# Shaping a nanobody against an ArsR family regulator

A serine near the end of a helix is the most distinctive residue of this site, touched by three consecutive residues of the starting nanobody. It belongs to the target, an ArsR family DNA-binding transcriptional regulator from Gammaproteobacteria. All structures and binding effects here are computed, and none has been tested in the lab.

Target sequence: MTEPMTPTSLFKCLADDTRTKITLLIVSEGELCVCELTAALDQSQPKISRHLALLRSAGLLMDRRQGQWVYYRLHPELPEWVTAILKEVVDANQQWLEAEAKRLCDMNGRPVNQAVCN

Starting nanobody: QLQLVESGGGLVQAGGSMRLSCAASGTSNIVTTGWHRQAPGKQRELVAKITLLKLYYDDSVKGRFTISRDNTKNTVYLQMNSLKVEDTAVYYCAATEILSYEPPYWGQGTQVTVSS

Numbering is sequential along each chain, not by an antibody scheme. The binder's CDR2 residues T51, L52 and L53 meet that serine, target S28. Binder L55 and Y57 pair with the backbone of the target's C-terminal tail, while I98 and L99 in CDR3 lie against target L74 and T83.

1. Problem: What do L55K and P103N do? Binder L55 shares a backbone hydrogen bond with target N118, and P103 has no lasting contact. Solution: Computed binding goes up, and this variant becomes the current lead. K55 keeps the bond, which needs no particular side chain, and N103 has no steady partner either. Binder L52 gains a backbone bond to target S28, while Y101 leaves target R73. The contacts at the substituted positions don't explain the gain.

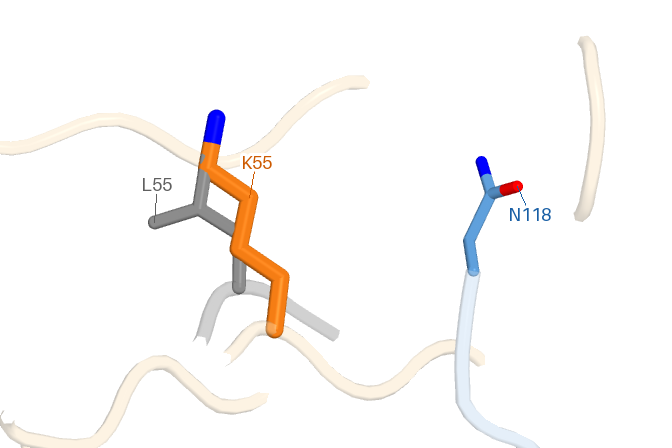
L55K beside target N118, with the old side chain gray, the new one orange and the target blue. Only one of the repeated predictions is pictured each time, with dashes for its possible hydrogen bonds; the text follows the consensus of the predictions, so the two can differ.

2. Problem: How do L53S and Y101S fare together? Binder L53 nestles among target L25, S28, V90, Q94 and L97, and Y101 rests on target G30 and E31. Solution: The calculation strongly disfavors the pair and gives no reliable binding arrangement. Shrinking two large side chains probably removes too much packing, though neither substitution can be singled out.

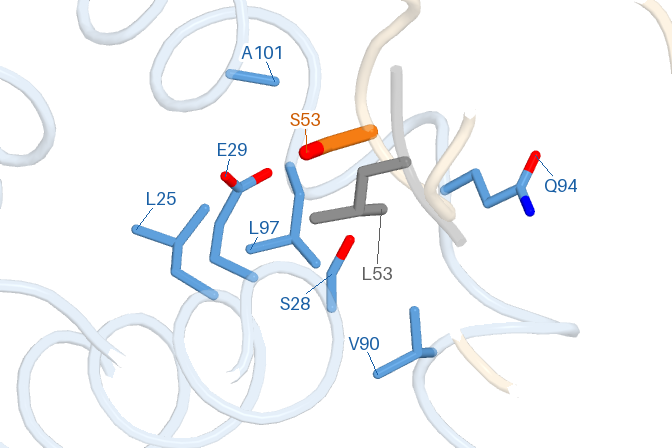
L53S among target L25, S28, V90, Q94 and L97.

3. Problem: What follows from T51N with L99W? Binder T51 hydrogen-bonds to target S28, and L99 contacts target L74, P76 and T83. Solution: Computed binding falls sharply, and the nanobody cannot be placed with confidence. Asparagine may misalign the hydrogen bond, or tryptophan may be too bulky for the leucine's place.

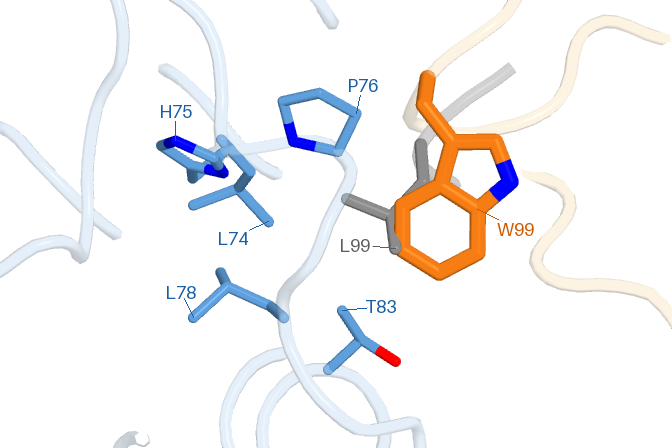
L99W near target L74, P76, L78 and T83.

4. Problem: How does the complex respond to L52V and L53P? Binder L52 touches target S28, K87 and V90, with backbone bonds to S28 and Q94. L53 packs alongside, its backbone also bonded to target S28. Solution: The pair is predicted to destabilize the complex greatly, leaving its geometry uncertain. Proline lacks an amide hydrogen and restricts the backbone, while valine has less reach, so both bonding and packing could suffer.

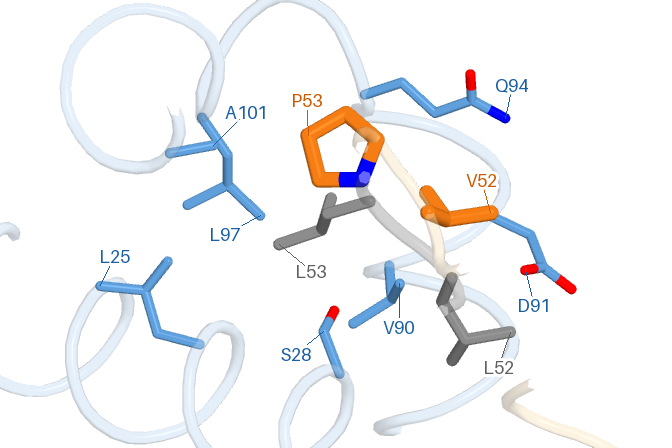
L52V and L53P with target S28, V90, Q94 and L97.

5. Problem: What happens when T51L accompanies L53S? Binder T51 hydrogen-bonds to target S28, and L53 reaches the nonpolar patch around target V90 and L97. Solution: Computed binding goes down. L51 touches target S28 without a hydrogen bond, and S53 packs only against target Q94. New hydrogen bonds form in CDR1 and CDR3, but binder L52, K55 and Y56 each lose one, suggesting that CDR2 sits less well.

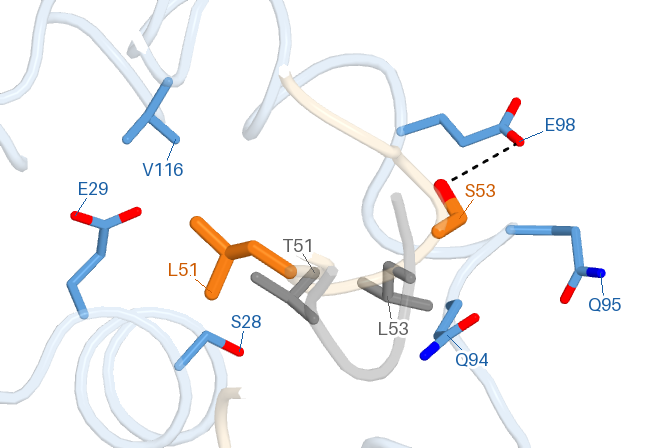
L53S and T51L near target S28, E29 and Q94, with the old binder laid onto the new pose.

6. Problem: What is the effect of L53Y plus E102T? Binder L53 lies against target V90 and L97. E102 forms salt bridges with target R64 and R73, though it is also near the like-charged target E31. Solution: The variant is predicted to impair binding severely, and no dependable model of the complex emerges. The ring may crowd the leucine's space, and threonine cannot replace the salt bridges.

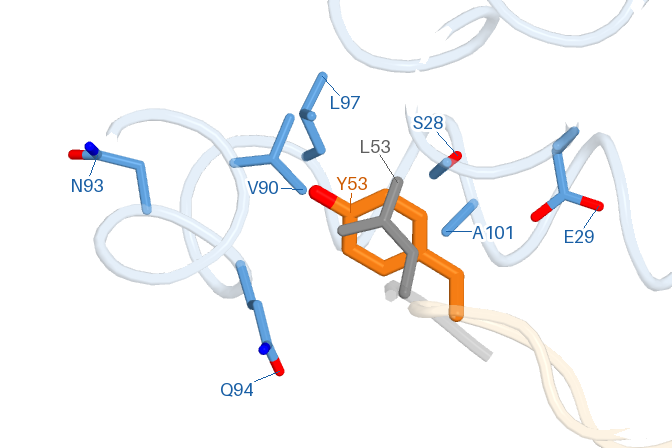
L53Y among target S28, V90, Q94 and L97.

7. Problem: Where do V31L and I98Q lead? Binder V31 only grazes target V27, S28 and K87, whereas I98 presses on target L74 and T83. Solution: Computed binding drops far below that of the current lead, with no trustworthy structure to inspect. A polar amide may suit the L74 surface poorly, or the longer leucine may not fit.

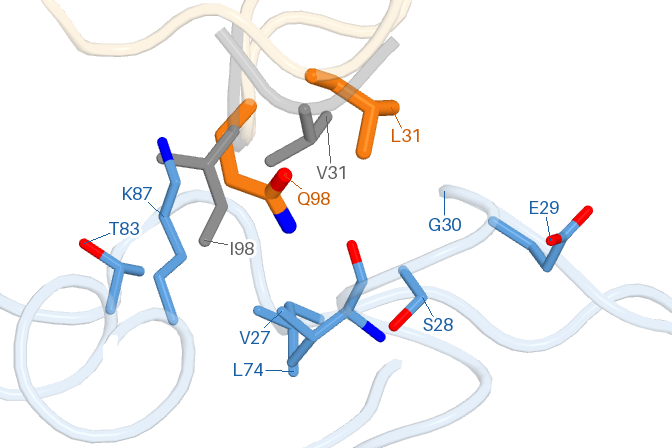
I98Q and V31L with target V27, S28, L74, T83 and K87.

8. Problem: What comes of L53T and Y101H? Binder L53 spans target L25, S28, V90, Q94 and L97, while Y101 covers target G30 and E31. Solution: The calculation disfavors this variant. H101 adds a hydrogen bond to target E31 and contact with R73, but T53 packs only against target S28, and binder K55 loses its bond to the tail. The lost nonpolar packing plausibly outweighs the additions.

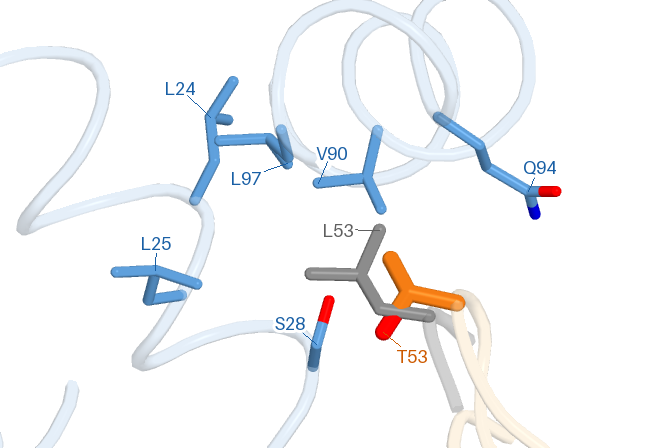
L53T beside target L25, S28, V90 and L97.

9. Problem: How do T32I and T51H affect the design? Binder T32 brushes target S28, and T51 hydrogen-bonds to it. Solution: They are predicted to destabilize the complex badly, and the nanobody's position is unresolved. Two larger side chains beside the same serine may overcrowd it.

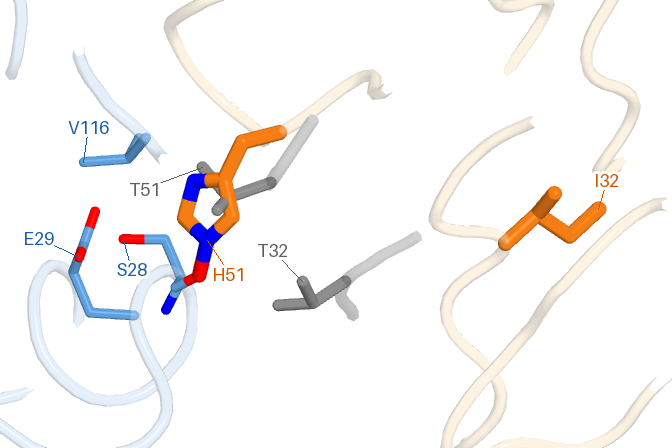
T51H and T32I near target S28, E29 and V116.

10. Problem: What about I30V with T32H? Binder I30 and T32 make only glancing contact, with target K87 and S28 respectively. Solution: The pair is predicted to improve binding, and both substitutions enter the current lead. V30 remains peripheral, while H32 hydrogen-bonds to the backbone of target S28 and leans on E29. Binder K62 loses a bond to target C117. Histidine's longer polar reach is a likely explanation, although it is not tested alone.

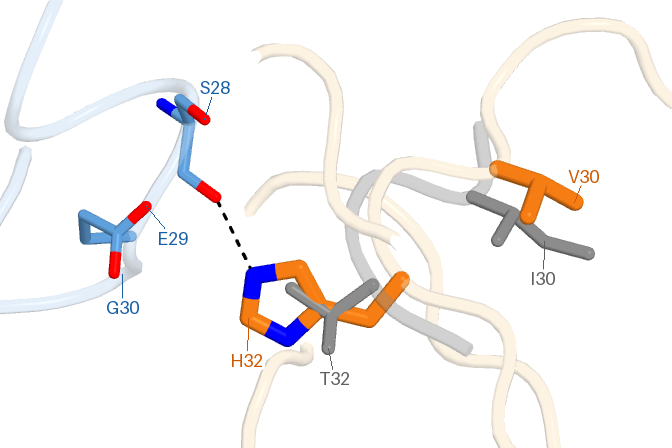
T32H and I30V with target S28, E29 and G30.

11. Problem: What do N29Y and Y56F change? Binder N29 skims target K87, while Y56 hydrogen-bonds to target E29 and contacts V116 and C117. Solution: Computed binding goes down steeply. F56 still lies on the tail but has no hydroxyl for target E29, and Y29 meets target A84. Binder V31 and K54 also lose packing. The missing hydrogen bond may matter, but so may the added bulk in CDR1.

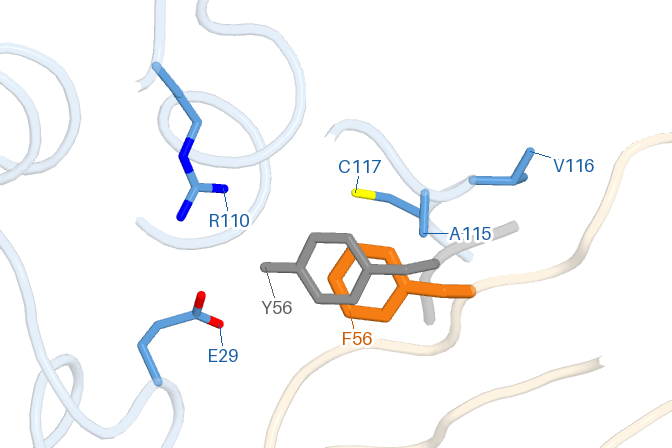
Y56F among target E29, R110, V116 and C117.

12. Problem: How does I98Q fare alongside Y101W? Binder I98 contacts target L74 and T83. In the current lead, Y101 bonds to the backbone of target V27 and rests on G30. Solution: This variant is heavily disfavored by the calculation, which settles on no convincing arrangement. Glutamine is less hydrophobic than isoleucine, and tryptophan trades a hydroxyl for bulk, so either could be responsible.

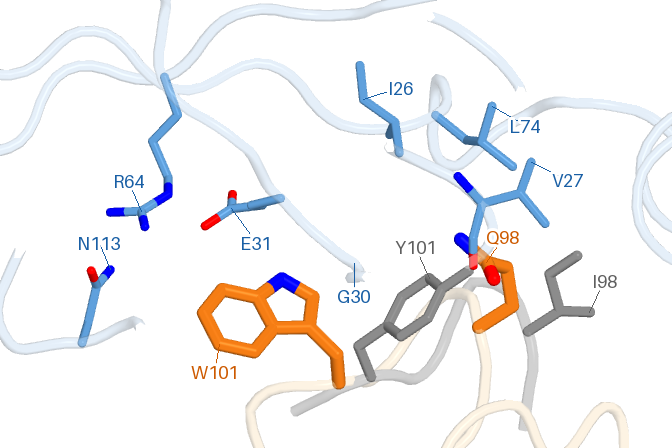
I98Q and Y101W near target V27, G30, E31 and L74.

13. Problem: What results from K54L and E102D? Binder K54 lies along target A101 and C105, and E102 forms a salt bridge with target R73. Solution: Computed binding rises greatly, making this the current lead. L54 fits against target E29, A101, L104 and C117, and D102 keeps the salt bridge. Binder T51 gains packing with target E29 and Y56 bonds to target R110, though L99 loses a backbone bond to target R73. Leucine probably suits this largely nonpolar pocket better than a charged lysine, but the aspartate may contribute too.

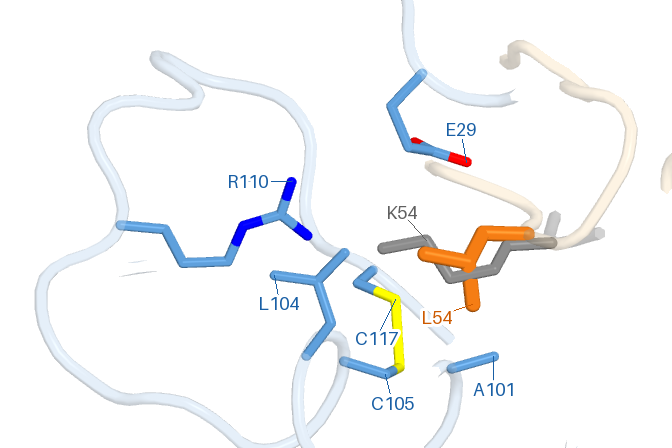
K54L among target E29, A101, L104, C105 and C117.

14. Problem: What happens with L54N and I98Q? Binder L54 contacts target E29, A101, L104 and C117, and I98 contacts target L74 and T83. Solution: A large loss of binding is predicted. N54 and Q98 hydrogen-bond to the backbones of target A101 and T83 respectively, but no longer pack against L104, C117 or L74. The new polar bonds appear to be poor compensation for hydrophobic contact.

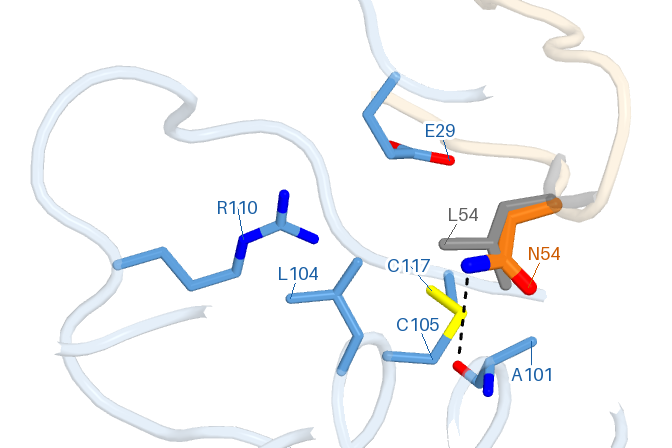
L54N beside target A101, L104, C105 and C117.

15. Problem: How do L53Q and I98L compare with the current lead? Binder L53 touches target S28, V90, Q94 and L97, while I98 sits on target L74 and T83. Solution: The pair is predicted to impair binding. L98 keeps the same partners, and Q53 adds a bond to the backbone of target Q94 but loses V90. Binder Y56 also leaves target V116, and Y101 loses its bond to target V27. Polarity at position 53 is a plausible cost, though the changed shape at 98 could matter.

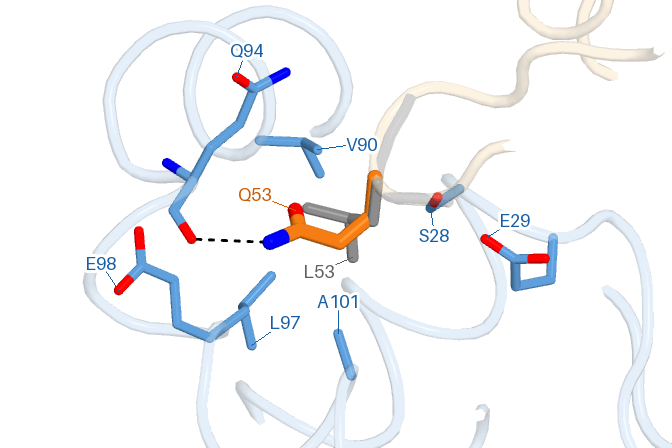
L53Q with target S28, V90, Q94 and L97.

16. Problem: What do V31F and T51H bring? Binder V31 now rests against target K87, and T51 hydrogen-bonds to target S28 and E29. Solution: The calculation strongly disfavors them. F31 lies on target V27 and G30 instead, and H51 bonds only to target E29. The binder's own S28, along with H32 and L52, loses a hydrogen bond too. The two rings probably disturb the close fit around the target's serine.

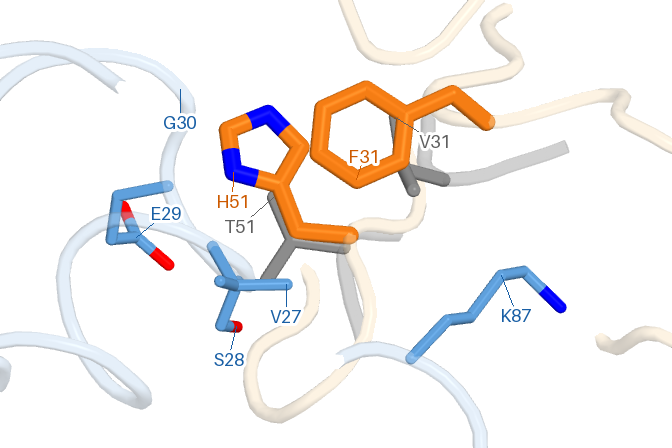
V31F and T51H near target V27, S28, E29, G30 and K87.

17. Problem: What is the result of N29L with L54I? Binder N29 has only faint contact with target K87, and L54 occupies the pocket lined by target A101, L104 and C117. Solution: Computed binding is essentially unchanged, so the current lead stays. I54 keeps all the leucine's partners and adds target C105, while L29 meets target A84 and K87. The pocket seems to accept either aliphatic side chain, and the extra contacts bring no evident benefit.

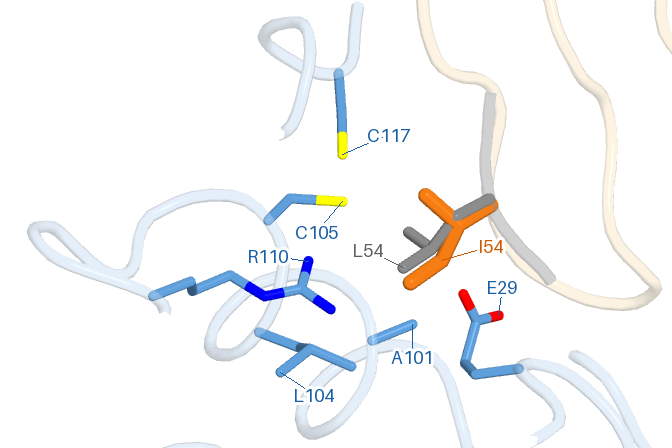
L54I among target E29, A101, L104, C105 and C117.

18. Problem: How does L54N behave with I98E? Binder L54 sits by target L104 and C117, and I98 by target L74 and T83. Solution: The variant is predicted to destabilize the complex substantially. N54 again bonds to the backbone of target A101 while losing L104 and C117, and E98 retains only target T83. Binder D102 loses its salt bridge to target R73. Placing polar and charged groups on nonpolar surfaces is the likely cost.

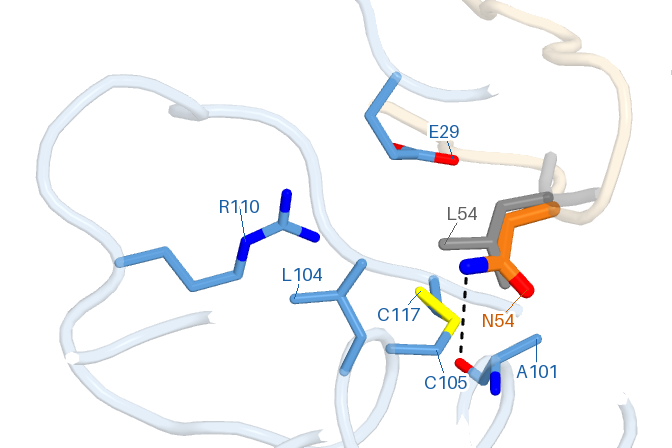
L54N with target E29, A101, L104, C105 and C117.

The best design overall is variant 13, which carries I30V, T32H, K54L, L55K, E102D and P103N and is predicted to bind far better than the starting nanobody.

Final sequence: QLQLVESGGGLVQAGGSMRLSCAASGTSNVVHTGWHRQAPGKQRELVAKITLLLKYYDDSVKGRFTISRDNTKNTVYLQMNSLKVEDTAVYYCAATEILSYDNPYWGQGTQVTVSS

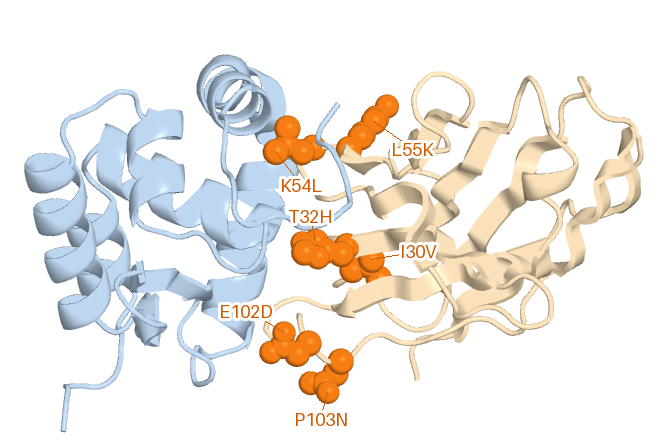
The final complex, with the target pale blue, the binder pale orange and side chains that differ from the start as orange spheres.

The predictions favor a binder that surrounds target S28 and E29 with hydrogen bonds. A small threonine at binder position 51, histidine at 32 and tyrosine at 56 supply them, together with the backbones of L52 and L53. The backbones of binder residues 55 and 57 hold the target's tail.

Around that polar center, the models prefer aliphatic side chains: leucines at 52 and 53 against target V90, leucine or isoleucine at 54 against target L104 and C117, and I98 and L99 against target L74 and T83. At the edge, the favored designs keep binder Y101 and an acidic residue at 102 facing target R73.

The calculations argue against larger residues at binder positions 31 and 51, polar residues, tyrosine or proline at 53, polar or charged residues at 54 and 98, and removal of the Y56 hydroxyl. Because every substitution comes paired with another, these preferences are inferences, best supported where several variants agree, as at 51, 53, 54 and 98.